# Designing a minibinder against the quinol monooxygenase YgiN

The target was the quinol monooxygenase YgiN from Alphaproteobacteria, or possibly one domain of it.

Target sequence: MYAVCVKFEIAAGQMAAFLPLVRTNAAASVRDEVGCHRFDVLTDATKPGQVFLYELYDDCAAFDVHLTTPHFHVFDDATNAMIVGKHLDLWDTVTP

The site combined a helical stretch, from C60 to N80, with neighboring strand residues such as K86 and L88. It offered hydrophobic side chains (F63, L67, F72) alongside acidic ones (D64, D76, D77). The binder, 83 residues long, faced it with helices 2 and 3.

Starting binder: SRMAEEKLKILDKIYAFLKRRKESGEYDEEELREIERELDDIMKPVRQAYAEGDRKLFKELYPVAKLTVEILRIIKEIREANQ

All structures and binding outcomes here were computational estimates, and none was measured. Each design was compared with its parent, the best design up to that point. Mutations always refer to the binder.

## Helix 2 and its neighbors on helix 3

The first design combined R47->Y and K66->Q. R47, on helix 2, had rested against the target's C60 and formed a salt bridge with D64, while K66, on helix 3, only grazed T68. With both mutations, the predicted complex was weaker. Y47 lay against the target's F63, D64 and L67 and hydrogen-bonded to D64, but the binder's Y50 lost contact with F63. Q66 remained peripheral. Neither mutation could be blamed individually.

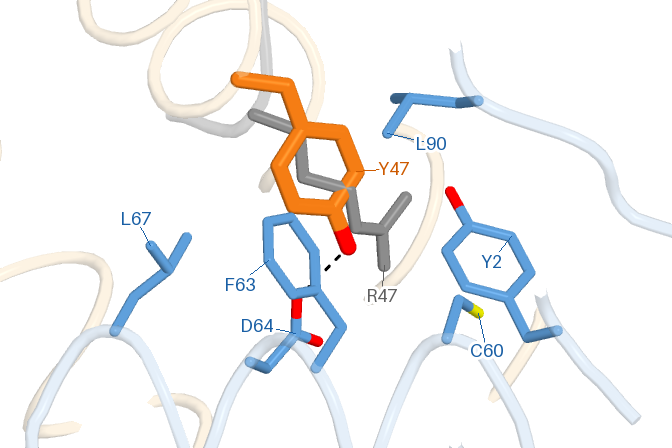
R47->Y near the target's F63, D64 and L67, with the old side chain gray, the new one orange and target residues blue. Throughout, dashed lines are the polar contacts of just the one model drawn; only those that persist from model to model count as bonds in the text.

Next came D40->E on helix 2 and A65->V on helix 3, where the old residues had brushed the target's C60 and T68, respectively. The pair appeared strongly unfavorable to predicted binding. E40 still only brushed C60, and the new valine skimmed the target's D64, L67 and T68. The binder's Y50 lost its backbone hydrogen bond to K86, suggesting that added bulk had shifted the fit.

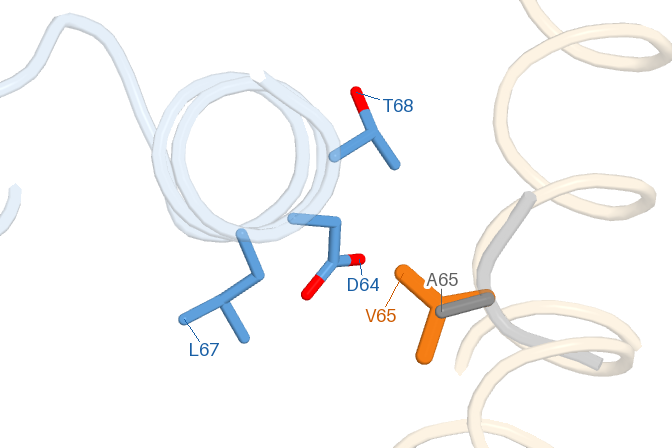
A65->V beside the target's D64, L67 and T68.

R47->M and Y50->M changed helix 2 together. R47 had paired with the target's D64, and Y50 had touched F63, L67, F72, K86 and L88, with a backbone hydrogen bond to K86. Modelled binding was weakened. The binder adopted a different pose, with M50 against the target's T69 and P70 and M47 just reaching T68. Flexible methionines probably could not hold the original arrangement.

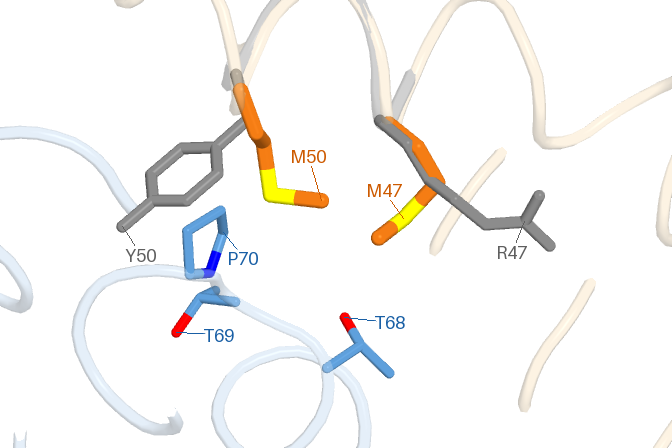
Y50->M and R47->M near the target's T68, T69 and P70, with the old binder overlaid on the new pose.

Another design paired M43->I with R55->N. M43, on helix 2, had leaned on the target's D64. R55, on helix 3, had formed salt bridges with D76 and D77 and both touched and hydrogen-bonded to N80. The computed complex was weaker. I43 still met D64, while N55 kept only its packing with N80. Which mutation caused the decline was unresolved.

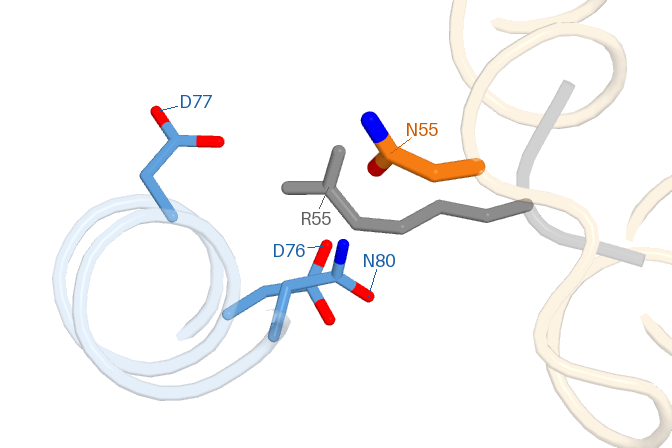
R55->N beside the target's D76, D77 and N80.

Y50->W alone enlarged the ring that sat among the target's F63, L67, F72, K86 and L88. It seemed inconsequential for predicted binding, and the parent was kept. W50 preserved those contacts and the backbone hydrogen bond to K86, although the binder's R55 lost its hydrogen bond to N80. Either aromatic ring apparently suited this largely hydrophobic patch.

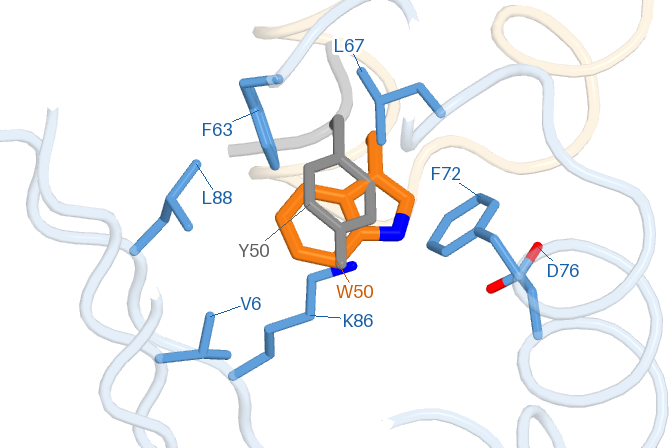
Y50->W among the target's F63, L67, F72, K86 and L88.

## Positions 55 and 65 on helix 3, and the facing side of helix 2

R55->Q removed the charge that had paired with the target's D76 and D77. Predicted binding was essentially unchanged, and the parent stayed. Q55 hydrogen-bonded to D77 and N80 and still lay against N80. Neutral hydrogen bonds may have sufficed, or the salt bridges may have contributed little, as is common where water competes for charged groups.

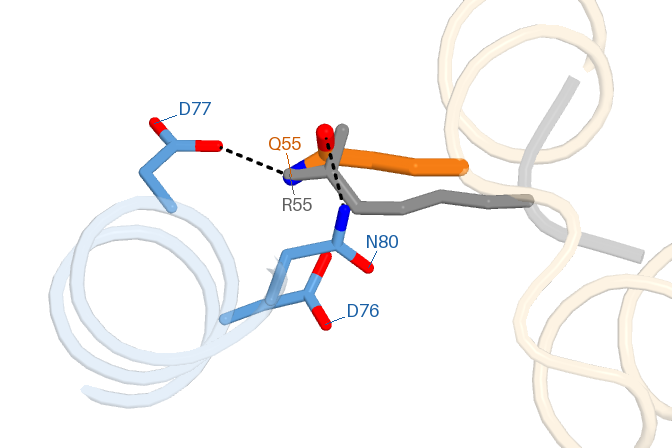
R55->Q facing the target's D76, D77 and N80.

A65->V was then tested alone, replacing an alanine that had lightly touched the target's T68. The modelled complex was weaker. The valine again skimmed D64, L67 and T68, and the binder's Y50 again lost its backbone hydrogen bond to K86. That loss therefore traced to the valine, which probably crowded a tight gap. The larger decline of the earlier pair suggested that D40->E had added a cost.

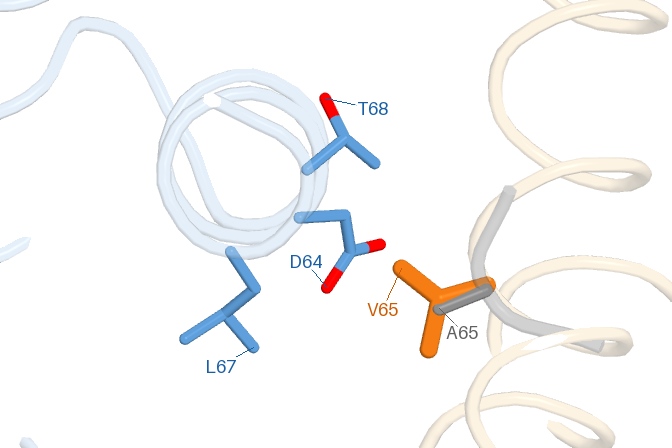
A65->V, as a lone mutation, next to the target's D64, L67 and T68.

A65->F put an aromatic ring in place of the same methyl group near the target's T68. It appeared highly unfavorable to predicted binding. No reliable placement of the binder emerged, so its contacts could not be read. A ring too large for the gap was a plausible explanation.

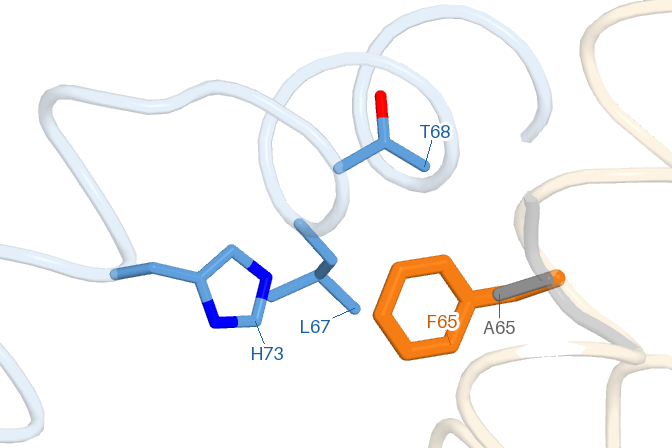
A65->F near the target's L67, T68 and H73.

R47->N shortened the helix 2 side chain that had reached the target's C60 and D64. Computed binding was greatly weakened, and the binder's position became uncertain. Asparagine was probably too short either to engage D64 or to cover the nearby hydrophobic surface.

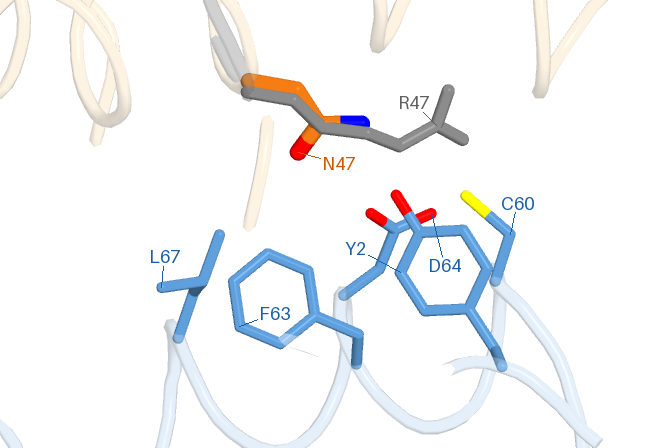
R47->N near the target's C60, F63 and D64, with the variant overlaid on the earlier design's pose.

D40->S and R55->A trimmed a residue that had grazed the target's C60 and another that had engaged D76, D77 and N80. The predicted complex was about as tight as the parent, which was retained. S40 made no lasting contact, and A55 only brushed N80. Unless the mutations offset each other, R55's salt bridges were dispensable here, which cast suspicion on M43->I in the earlier design with N55.

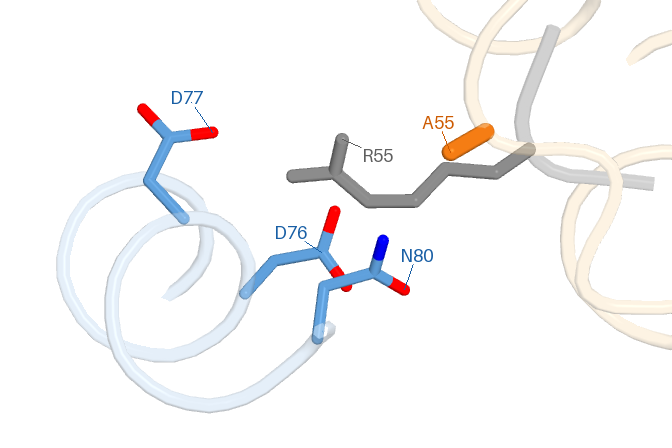
R55->A opposite the target's D76, D77 and N80.

A65->K placed a long, charged side chain where alanine had just reached the target's T68. It seemed strongly unfavorable to modelled binding, even though K65 lay against L67 and T68 and hydrogen-bonded to the L67 backbone. These contacts did not explain the decline. As with valine and phenylalanine, the likely problem was too little room.

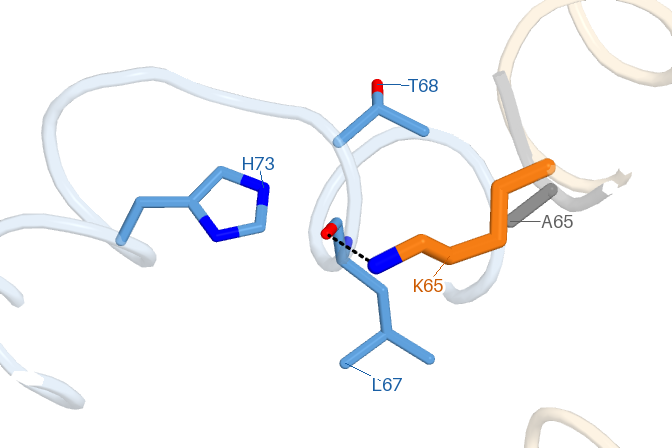
A65->K beside the target's L67, T68 and H73.

## The aromatic residues and the target's surface from T68 to N80

The next design combined Y50->W with Y62->S. Y50 had occupied the patch around the target's L67, F72 and L88. Y62, on helix 3, had touched T68 and H73 and hydrogen-bonded to the T68 backbone. Predicted binding improved, and this design became the parent.

W50 kept the backbone hydrogen bond to K86 and now met D76 instead of F63, while S62 merely grazed H73. The binder's K59 gained a hydrogen bond to H73, and R55 lost its bond to N80. Since W50 alone had been neutral, the gain pointed to Y62->S or to the combination. Removing the bulky tyrosine may have let the binder settle differently.

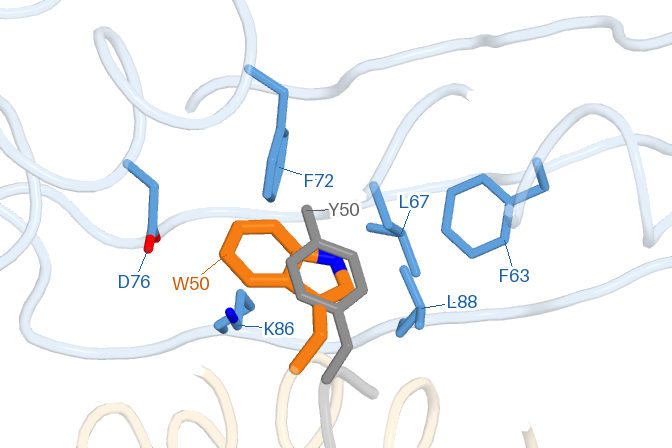
Y50->W, made together with Y62->S, among the target's L67, F72, D76, K86 and L88.

F58->I and A65->P both altered helix 3 of this new parent. F58 had rested on the target's L67, F72 and H73, and A65 had skimmed T68. The computed complex was much weaker. I58 had no persistent contact, and P65 still skimmed T68. The binder's R55 regained its hydrogen bond to N80 but lost links to D77 and the D76 backbone, and K59 let go of H73. Lost aromatic packing and proline's tendency to distort helices were both plausible causes.

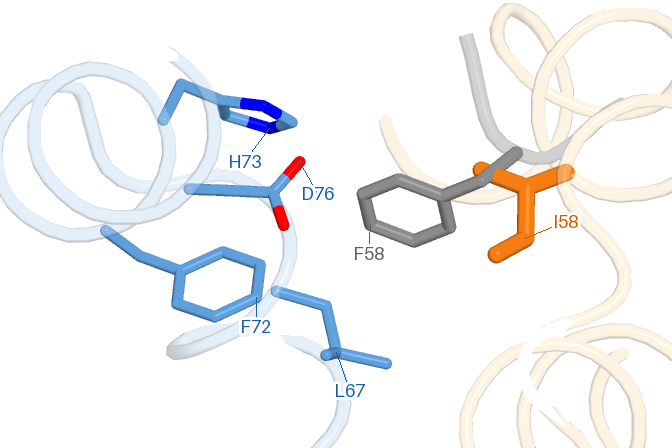
F58->I near the target's L67, F72 and H73.

R55->Y and K59->Y replaced helix 3 residues that had both formed salt bridges with the target's D76 and D77. K59 had also hydrogen-bonded to H73. The pair appeared unfavorable to predicted binding. Y55 lay against D76 and N80 and hydrogen-bonded to K86, but Y59 found no stable partner. The binder's W50 gained the target's V6 and a hydrogen bond to D76 while leaving L67. Removing both positive charges beside the aspartates may have outweighed those gains.

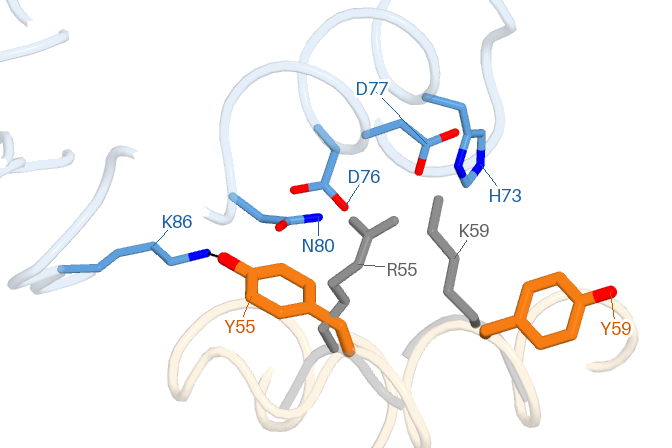
R55->Y and K59->Y around the target's H73, D76, D77, N80 and K86.

R55->L was paired with F58->Y. R55 had engaged the target's D76, D77 and N80, and F58 had covered L67, F72 and H73. Modelled binding was severely weakened, and no trustworthy arrangement emerged. Position 55 had tolerated other residues, so burying the new hydroxyl at 58 was a possible cause, although neither mutation was tested alone.

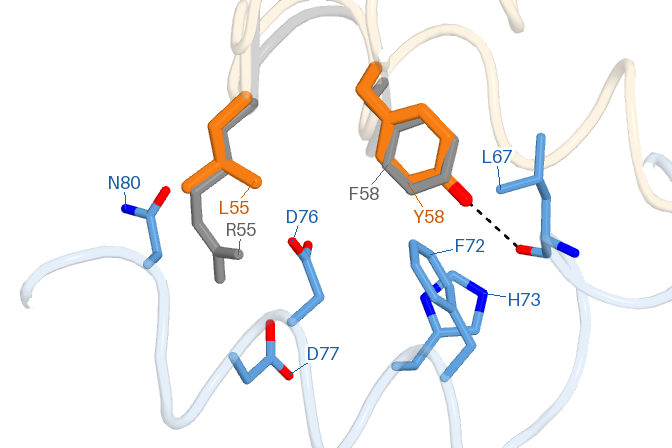
F58->Y and R55->L near the target's F72, H73, D76 and D77.

K59->R and V69->K followed on helix 3. K59 had bonded with the target's H73, D76 and D77, and the binder's V69 had rested against the target's V65 and T68. The predicted complex was weaker. R59 only brushed D77, K69 kept the valine's contacts, and the binder's W50 gained a hydrogen bond to D76. Arginine may have fitted less well than lysine, or the charge at 69 may have been unwelcome beside a nonpolar neighbor.

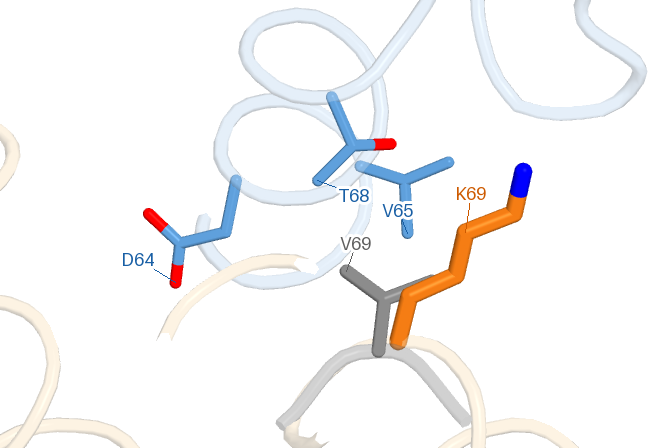
V69->K beside the target's D64, V65 and T68.

## Helix 2 and the target's strands

W50->L and K59->N shrank two side chains. W50 had spanned the target's L67, F72, D76, K86 and L88, while K59 had engaged H73, D76 and D77. Together they seemed unfavorable to computed binding. L50 touched only L67, without the backbone hydrogen bond to K86, and N59 made no consistent contact. Both probably lacked reach, though their separate costs were unknown.

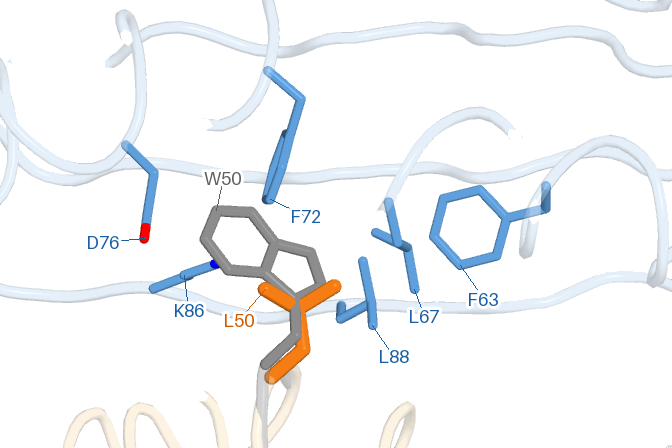
W50->L near the target's L67, F72, K86 and L88.

R47->Y was introduced alone into the parent carrying W50 and S62, where R47 still touched the target's C60 and paired with D64. Predicted binding improved, and the mutation was kept. Y47 covered F63, L67 and L90 and hydrogen-bonded to D64. The binder's W50 left L67, reached V6 and F8 on the target's strands and hydrogen-bonded to D76. R55 and K59 lost their hydrogen bonds to the D76 backbone and H73, respectively.

Together, the rings probably covered the hydrophobic surface more fully. The earlier decline with Y47 could have reflected K66->Q or the different background of Y50 and Y62.

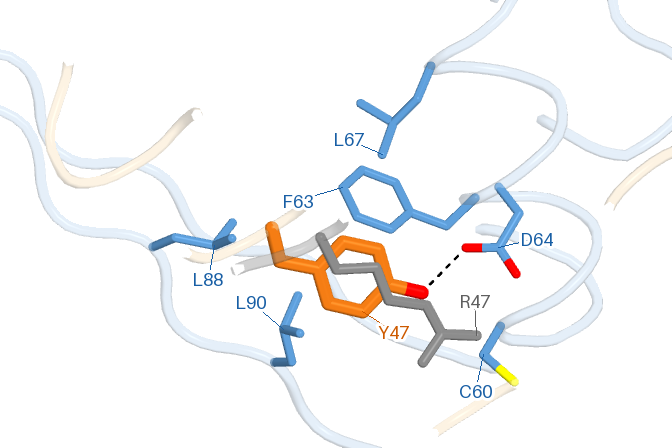
R47->Y among the target's F63, D64, L67 and L90.

## The whole interface

This last design was the best overall. It carried R47->Y, Y50->W and Y62->S, had a confidently modelled interface and was predicted to bind better than the starting binder.

Final binder: SRMAEEKLKILDKIYAFLKRRKESGEYDEEELREIERELDDIMKPVYQAWAEGDRKLFKELSPVAKLTVEILRIIKEIREANQ

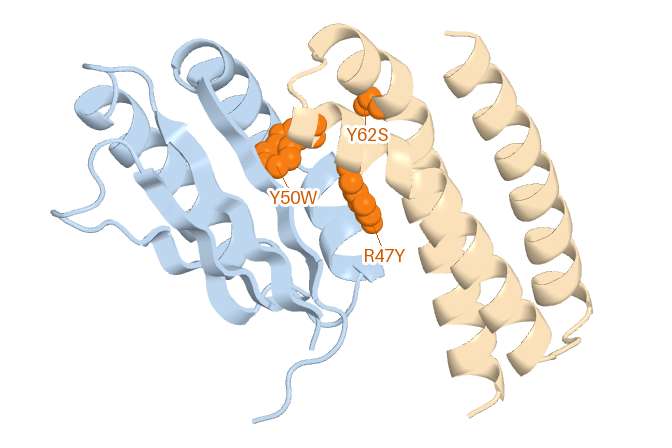
The final complex, with the target pale blue, the binder pale orange and the side chains that differ from the start as orange spheres.

The predictions favored an aromatic core on the binder. Tryptophan at 50 reached the target's V6, F8, F72 and L88, with a backbone hydrogen bond to K86. Alongside it, tyrosine at 47 covered F63, L67 and L90 while bonding to D64. Phenylalanine at 58 lay against the target's F72 and H73, and lysine at 59 paired with D77. Every design that replaced F58 or K59 fared worse, although each carried a second mutation.

Elsewhere on the binder, the predictions favored small side chains: alanine at 65 and, together with W50, serine at 62. Position 55 was more permissive, accepting glutamine or, with D40->S, alanine. The choices predicted to be worth avoiding were anything larger than alanine at 65, asparagine at 47 and, less certainly, nonaromatic residues at 50 or the loss of both positive charges facing the target's aspartates.